# Fitting a nanobody to a helix and strand of a DUF1488 protein

A surface that mixes charged and nonpolar groups asks two things of a binder: it must cover the hydrocarbon closely, and it must leave each charge with water or a suitable partner. The site considered here, on a DUF1488 domain-containing protein from Burkholderiaceae, poses this problem along a helix and a neighbouring strand. The helix carries acidic and basic side chains among small alanines, while the strand offers isoleucine and phenylalanine.

Target sequence: MRENIQKLYQARIHTFTPECVELQDGTFHFHLRHAVEGTLPSADKLYDIGIFSTSQEGHEAALAYGDKYIAEHKFGI

Starting nanobody (VHH): DVQLVESGGGVVQPGGSLRLSCVASGYTSSILLMGWYRQAPGKEREKVAHITGFGRIVYADSAKGRFTISRDESKNTVYLQMNSLRPEDTAAYYCRALSDIGMKFYWGQGTLVTVSS

Here is the predicted structure of the unmutated complex.
């Protein structure tokens, strides 16, 4: 199971990590965290992915989002 | 909008095989993943398998080793090859797609699979 996406861009590693919070109704709200090697965590960007019935589904959706938007250059890298 | 149309359901004997197809149309470039779900009479809808745009595949435990999800080269059609079918596989099978426009799920109308001796 893949934990994150890493892409080398302009000599720095960009890491995209699915993160979630479990809601009171048992669903999971996912974001994709975009961190750049050598920057502070406060500079990370969070992309909202959505709410999913299982953690596995949300994790895979977040990764699929990251893969597509990296391929389409939508993150500016 | 994305539209999904399933086909390939039918009646087979235990141990038989069926191949389901799901054709996507509309804004198909928005699709992040497509998958198969099923709902047996009296039961909740459950995941069978999904495949992402870059070919990552996830199977439910009940499908592993017997079912294979795949995608054509256009990435607009997804298949579910079902082998070694059992009576408990009897269900309505639904195609589902996740679109990155609004992060919305789209469902097909379903195709019936009956496995009976």
């Amino acid at each position: 199971m893949r934990e994150n996406i890493q892409k080398l861009y302009q000599a720095r590693i960009h890491t995209f990590t699915p993160e979630c919070v479990e809601l009171q109704d048992g669903t999971f709200h996912f974001h994709l965290r975009h961190a750049v090697e050598g920057t502070l965590p406060s500079a990370d960007k969070l992309y909202d992915i959505g709410i999913f019935s299982t953690s596995q589904e949300g994790h895979e959706a977040a990764l699929a989002y990251g893969d597509k938007y990296i391929a389409e250059h939508k993150f500016g890298i | 909008d994305v539209q999904l149309v399933e086909s390939g359901g039918g009646v087979v004997q235990p141990g038989g095989s069926l191949r389901l197809s799901c054709v996507a149309s509309g804004y198909t470039s928005s699709i992040l993943l497509m998958g198969w779900y099923r709902q047996a009479p009296g039961k909740e809808r459950e995941k069978v398998a999904h495949i992402t745009g870059f070919g990552r595949i996830v199977y439910a435990d009940s499908a592993k080793g017997r079912f294979t999800i795949s995608r054509d080269e256009s990435k607009n059609t997804v298949y579910l090859q079902m082998n070694s079918l059992r009576p408990e596989d009897t269900a309505a099978y639904y195609c589902r797609a996740l679109s990155d426009i609004g992060m919305k799920f789209y469902w097909g109308q379903g195709t019936l699979v009956t496995v009976s001796s």

Residues are numbered sequentially along each chain, without an antibody numbering scheme. All structures and effects on binding are computed estimates, presumably reasonable but not measured. Each mutant is made from the best design so far, called the reference, and compared with it.

## Phe54Trp

Judged against the reference, the Phe54Trp mutant's predicted hold on the target is neither firmer nor looser. In CDR2, Phe54 lies against the target's helix at Asp67, Lys68 and Ala71, and tryptophan covers the same residues. The larger ring appears to fit without finding anything more to grip, and Phe54 stays.

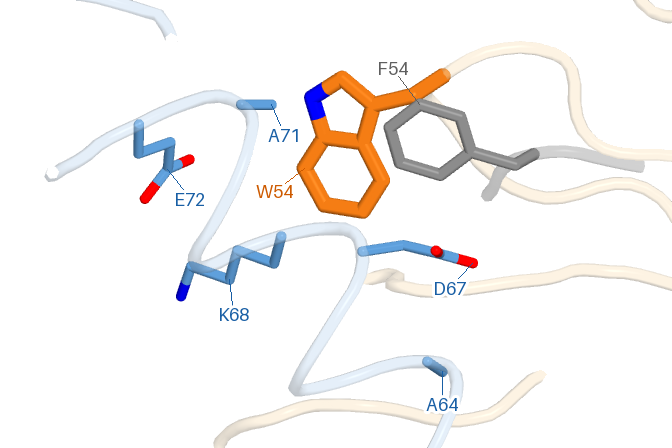
Phe54Trp near the target's Asp67, Lys68 and Ala71, with the old side chain gray, the new one orange and target residues blue. These views use one predicted model apiece and draw its polar contacts as dashes; the description keeps to bonds found in a majority of the models.

## Ser29Ala and Phe105Asp

With Ser29Ala and Phe105Asp, predicted binding goes down sharply. In the reference, Ser29 of CDR1 makes a backbone hydrogen bond to the target's Lys68, and Phe105 of CDR3 rests on the target's Phe52. The mutant has no reliable modelled placement. Exchanging an aromatic partner for a carboxylate is the likelier cause, though the changes are not separated. Neither is kept.

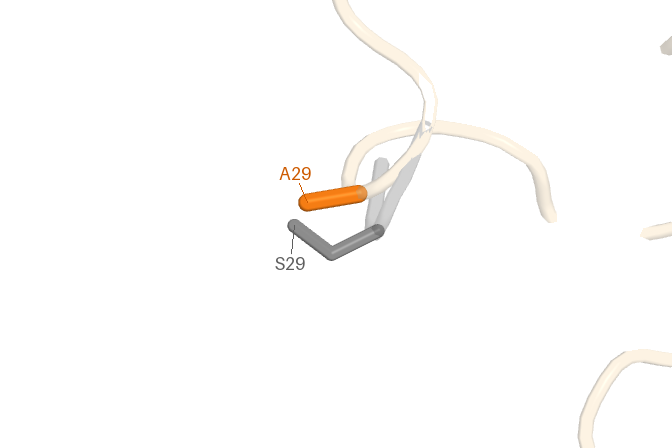
Ser29Ala, with no target residue close enough to be drawn.

## Leu33Ile and Arg56His

Carrying Leu33Ile and Arg56His, the binder forms a predicted interaction stronger than that of the reference. Leu33 in CDR1 has no steady contact, whereas isoleucine reaches the target's Ala64. In CDR2, Arg56 holds its positive charge close to the target's Arg2; histidine, largely neutral, keeps the contact without the repulsion. Either change could contribute, and both enter the reference.

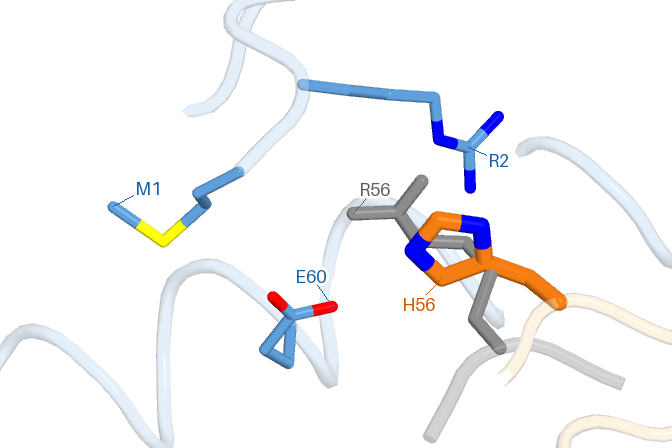
Arg56His beside the target's Met1, Arg2 and Glu60.

## Arg96Tyr and Phe105Gln

It would seem that Arg96Tyr with Phe105Gln leaves predicted affinity lower. Both lie in CDR3. Arg96 forms a salt bridge with the target's Glu57, while tyrosine finds no steady partner. Phe105, now lying against the target's Phe52 and Glu57, becomes a glutamine that only grazes Ile51 and Phe52. The binder's Thr52 also leaves the target's Ala64. Lost charge pairing and lost packing probably share the cost, and the reference stands.

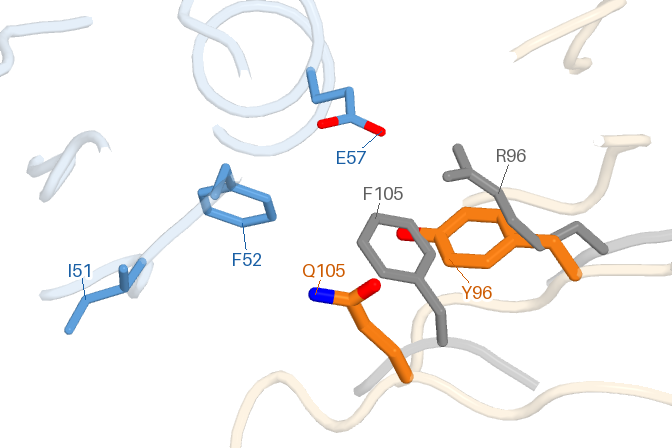
Arg96Tyr and Phe105Gln near the target's Ile51, Phe52 and Glu57.

## Leu98Phe

Against the reference, the Leu98Phe mutant's predicted hold is far looser. Leu98 in CDR3 sits on Ala61 of the target's helix. With phenylalanine there is no dependable model of the complex, so contacts cannot explain the loss. Added nonpolar bulk alone does not appear to help in this setting, and leucine remains.

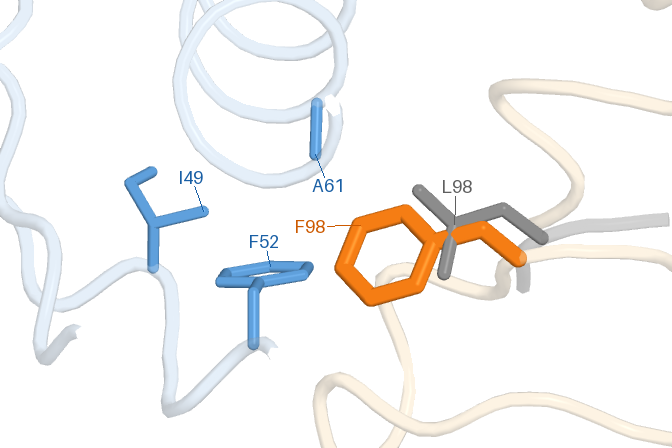
Leu98Phe near the target's Ile49, Phe52 and Ala61.

## Thr52Ser and Leu98Tyr

With Thr52Ser and Leu98Tyr, predicted binding goes up. Tyr98 keeps leucine's contact with the target's Ala61, adds Phe52 and hydrogen-bonds to the backbone of Ile49, linking helix and strand. In CDR2, Ser52 only brushes the target's Ala64, which threonine covered.

Elsewhere, the binder's Ile33 and framework Lys47 reach the target's Glu60, the latter through a salt bridge. The binder's Asp100 settles against Tyr65, and Ser29 loses its bond to Lys68. A hydroxyl that anchors the ring could explain why tyrosine fares differently from phenylalanine, but the smaller Ser52 may matter too. Both changes are carried forward.

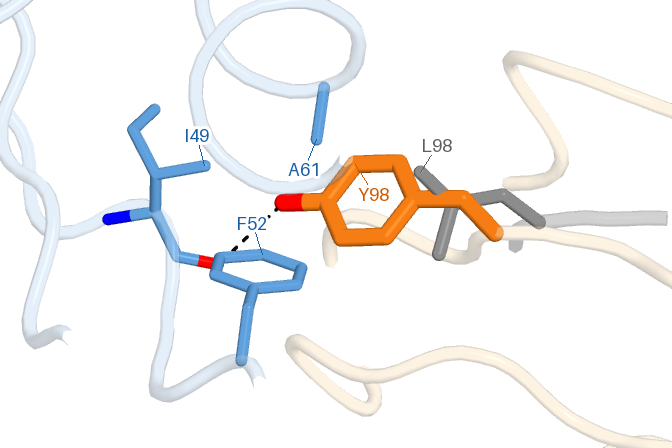
Leu98Tyr with the target's Ile49, Phe52 and Ala61.

## Phe54Tyr and Asp100Leu

The mutant carrying Phe54Tyr and Asp100Leu is predicted to interact more weakly than the reference. Tyr54 covers the same helical patch as phenylalanine. In CDR3, Leu100 still touches the target's Tyr65 and Lys68 but cannot form aspartate's salt bridge with the lysine. That loss plausibly outweighs a new bridge from the binder's Arg96 to the target's Glu60. Both changes are dropped.

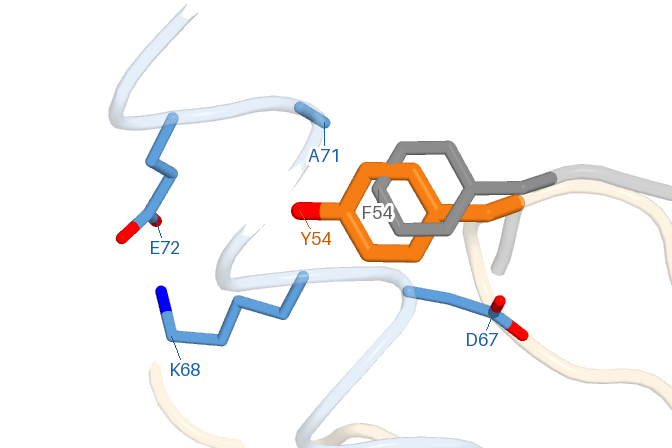
Phe54Tyr beside the target's Asp67, Lys68, Ala71 and Glu72.

## Phe54Asp and Met103Phe

Phe54Asp with Met103Phe appears to leave computed affinity much lower. No convincing complex emerges. Aspartate removes the ring from the helix and would bring negative charge near the target's Asp67. In CDR3, flexible Met103 follows the target's strand across Asp48, Ile49 and Gly50, which a rigid ring may be unable to do. Either could be responsible, and neither is retained.

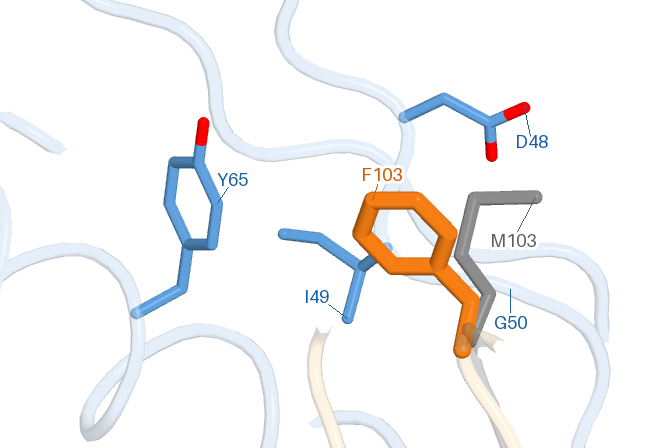
Met103Phe near the target's Asp48, Ile49, Gly50 and Tyr65.

## Phe105Glu

Compared with the reference, the Phe105Glu mutant has a far looser predicted hold. Its placement on the target is uncertain, but the old contacts suggest a reason. Glutamate would remove the aromatic packing on the target's Phe52 and set a like charge beside Glu57. Phe105 stays.

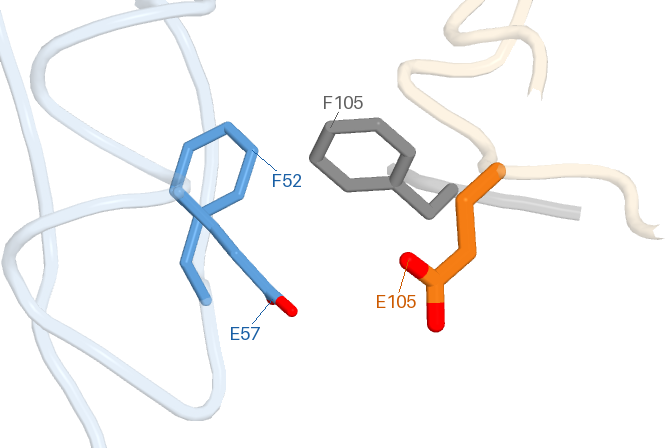
Phe105Glu beside the target's Phe52 and Glu57.

## Ile33Ser and His56Arg

With Ile33Ser and His56Arg, predicted binding falls steeply. Ser33 hydrogen-bonds to the target's Glu60 but gives up isoleucine's packing on Glu60 and Ala64. In the reference, His56 lies against the target's Arg2 and hydrogen-bonds to both Arg2 and Asp67; arginine makes only a glancing contact with Asp67. One new hydrogen bond seems poor compensation for these losses, and the reference is unchanged.

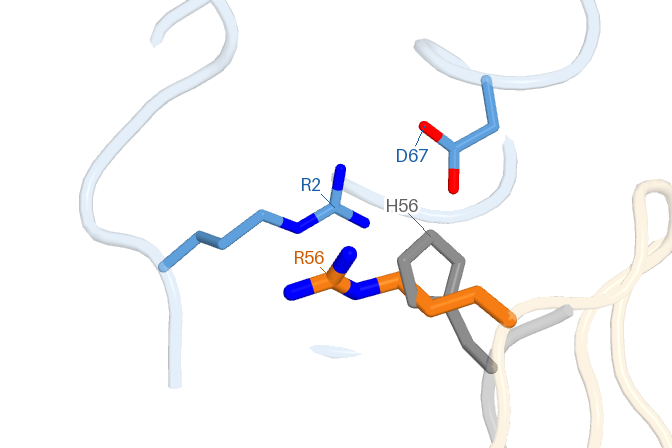
His56Arg with the target's Arg2 and Asp67.

## Leu32Gly and Phe54Tyr

Carrying Leu32Gly and Phe54Tyr, the binder forms a modelled interaction far weaker than that of the reference. It no longer docks convincingly. Leu32 in CDR1 spans the target's Ala64, Tyr65 and Lys68, and glycine would leave that patch bare while making the loop more flexible. Since Tyr54 preserved its contacts in an earlier mutant, glycine is the stronger suspect. Neither change is adopted.

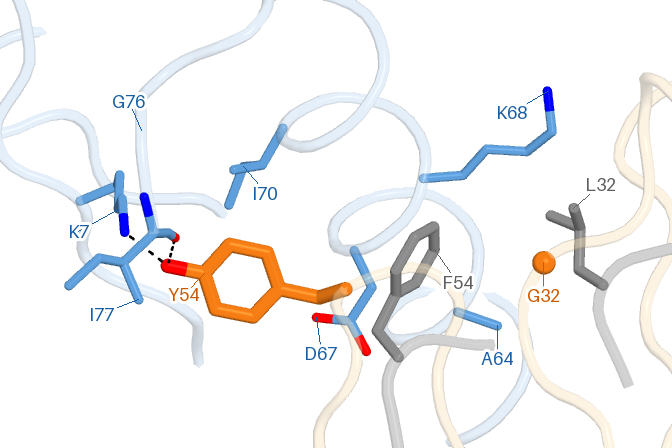
Leu32Gly and Phe54Tyr near target residues including Ala64, Asp67, Lys68 and Ile70.

## His56Tyr and Phe105Val

It would seem that His56Tyr with Phe105Val leaves predicted affinity far lower. The mutant yields no trustworthy placement. Tyrosine lacks the ring nitrogens that suit histidine to bonding with the target's Arg2 and Asp67, and valine may be too short to cover its Phe52 and Glu57. The effects cannot be separated, and both changes are discarded.

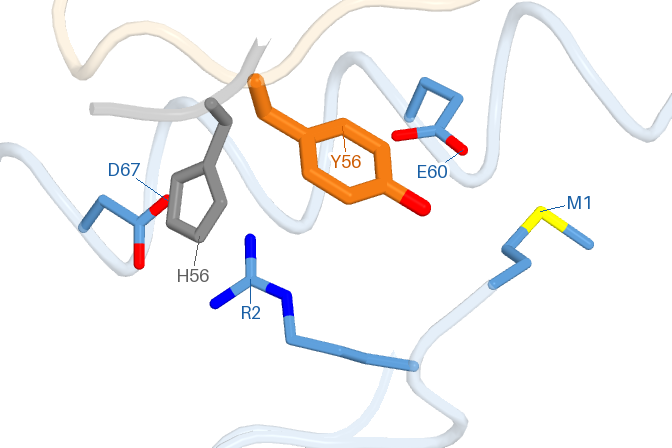
His56Tyr near the target's Met1, Arg2, Glu60 and Asp67.

## Asp100Leu

Judged against the reference, the Asp100Leu mutant's predicted hold is much looser. Leucine again lies against the target's Tyr65 and Lys68 without a salt bridge. With the change isolated, the loss points to aspartate's charge, for which nonpolar contact seems no substitute. The loss was milder alongside Phe54Tyr, perhaps owing to the extra bridge to Glu60 in that mutant, though this is uncertain. Asp100 stays.

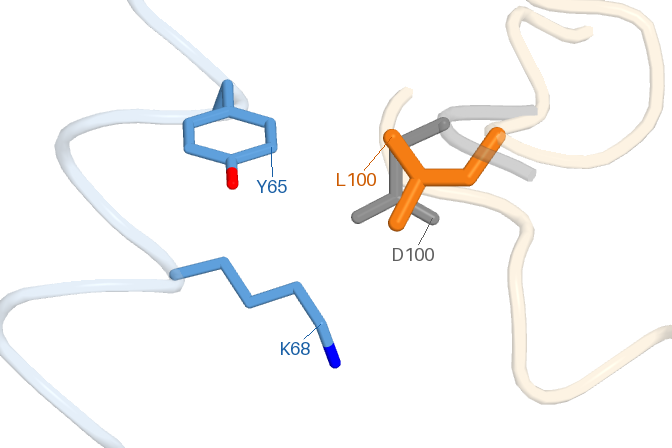
Asp100Leu beside the target's Tyr65 and Lys68.

## His56Tyr and Asp100Gln

With His56Tyr and Asp100Gln, computed binding goes down sharply. Tyr56 touches the target's Arg2 and Asp67 but loses histidine's hydrogen bonds. Gln100 stays on the target's Tyr65 and trades the salt bridge with Lys68 for a neutral hydrogen bond. The binder's Arg96 gains a bridge to Glu60, apparently too little to offset these losses. Neither change is kept.

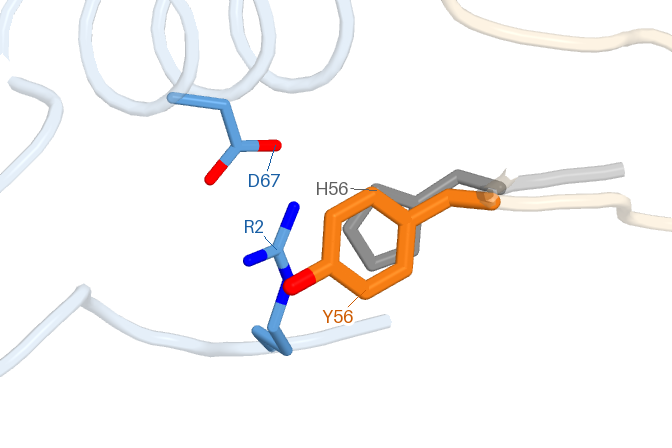
His56Tyr with the target's Arg2 and Asp67.

## Leu32Asn and Gly53Tyr

With Leu32Asn and Gly53Tyr, the predicted interaction is weaker than that of the reference. Asn32 keeps leucine's neighbours but presents a polar amide to them. In CDR2, where Gly53 has no steady contact, tyrosine reaches the target's Lys68 and Ala71. Meanwhile the binder's Phe54 loses Lys68, and His56 loses Arg2.

The binder also gains hydrogen bonds from the Ser29 backbone to Lys68 and from His50 to Glu60, plus a salt bridge from Arg96 to Glu60. These additions apparently fail to repay a disturbed CDR2 or a more polar position 32, and the reference stands.

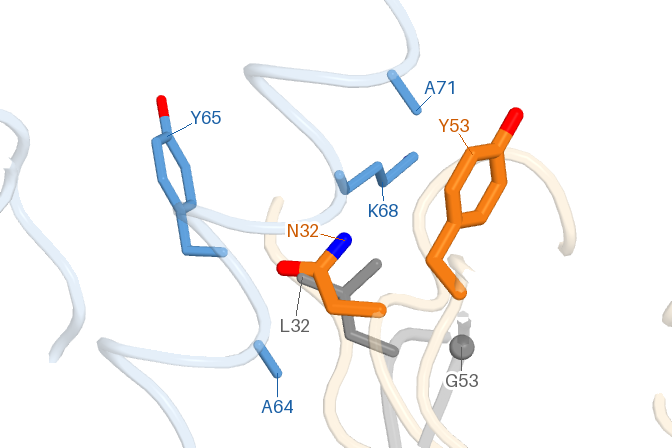
Leu32Asn and Gly53Tyr near the target's Ala64, Tyr65, Lys68 and Ala71.

## Arg96Lys

Arg96Lys appears to leave predicted affinity higher. Both side chains form a salt bridge with the target's Glu57, so the contacts do not explain the gain. Lysine's smaller charged group may simply fit better. This mutant becomes the reference.

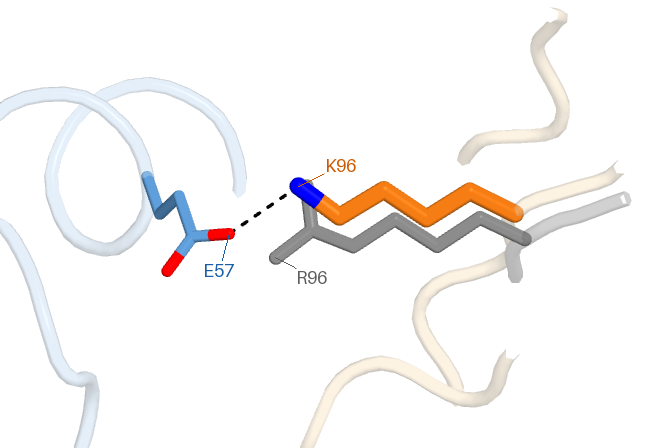
Arg96Lys beside the target's Glu57.

## Lys96His and Phe105Ile

Against the reference, the mutant with Lys96His and Phe105Ile has a far looser predicted hold. Histidine, shorter and largely uncharged, loses the bridge to the target's Glu57. Ile105 still meets the target's Phe52 but also leaves Glu57.

Elsewhere, the binder's Lys47 loses its bridge to Glu60, and Met103 moves from Gly50 toward Tyr65. New packing of the binder's Ile33 on Ala61 and Val58 on Glu60 seems insufficient to replace the lost charge pairs. Both changes are set aside.

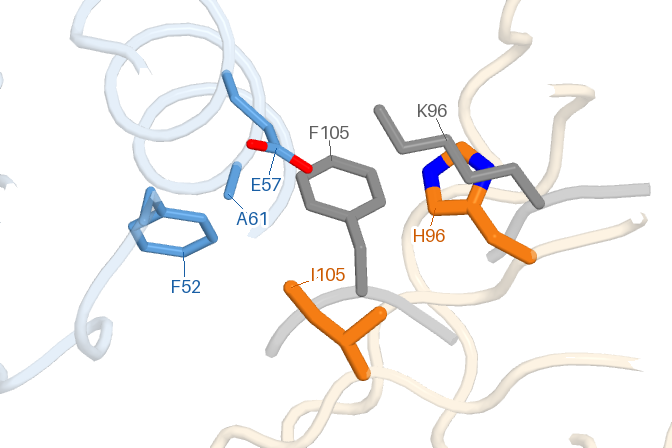
Lys96His and Phe105Ile near the target's Phe52, Glu57 and Ala61.

## What the target asks of a binder

The best design carries Leu33Ile, Thr52Ser, Arg56His, Arg96Lys and Leu98Tyr. It is predicted to bind far better than the starting nanobody, with moderate confidence in the modelled interface.

Final sequence: DVQLVESGGGVVQPGGSLRLSCVASGYTSSILIMGWYRQAPGKEREKVAHISGFGHIVYADSAKGRFTISRDESKNTVYLQMNSLRPEDTAAYYCKAYSDIGMKFYWGQGTLVTVSS

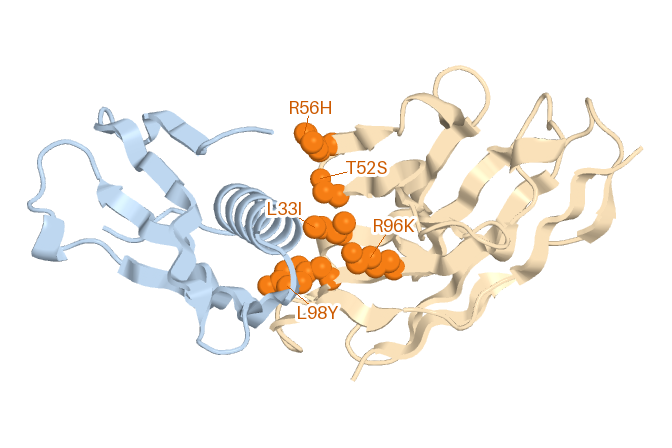
The whole final complex, with the target pale blue, the binder pale orange and side chains that differ from the start shown as orange spheres.

Along the target's helix, the predictions favor nonpolar cover: the binder's Leu32 over Ala64, Tyr65 and Lys68, Ile33 over Glu60 and Ala64, and an aromatic ring at 54 over Asp67, Lys68 and Ala71. Toward the strand, they favor Phe105 against the target's Phe52, Met103 along Asp48 to Gly50, and Tyr98 bonded to the Ile49 backbone. The case for Tyr98 rests on its pairing with Ser52, just as Ile33 and His56 are supported only together.

The predictions also favor complementary charges, with the binder's Lys96 opposite Glu57 and Asp100 opposite Lys68. The target's Glu60 is met by Lys47 and His50, neither of which was varied.

Among single changes, the predictions argue against glutamate at 105, leucine at 100 and, with Thr52 present, phenylalanine at 98. Combined changes add more tentative cautions against small or polar residues at 32 and 33, bulk at 53, an acid at 54, arginine or tyrosine at 56, a rigid ring at 103, and loss of the charge at 96 or the ring at 105. New contacts elsewhere are not expected to make up for losing the salt bridges and close packing that carry this interface.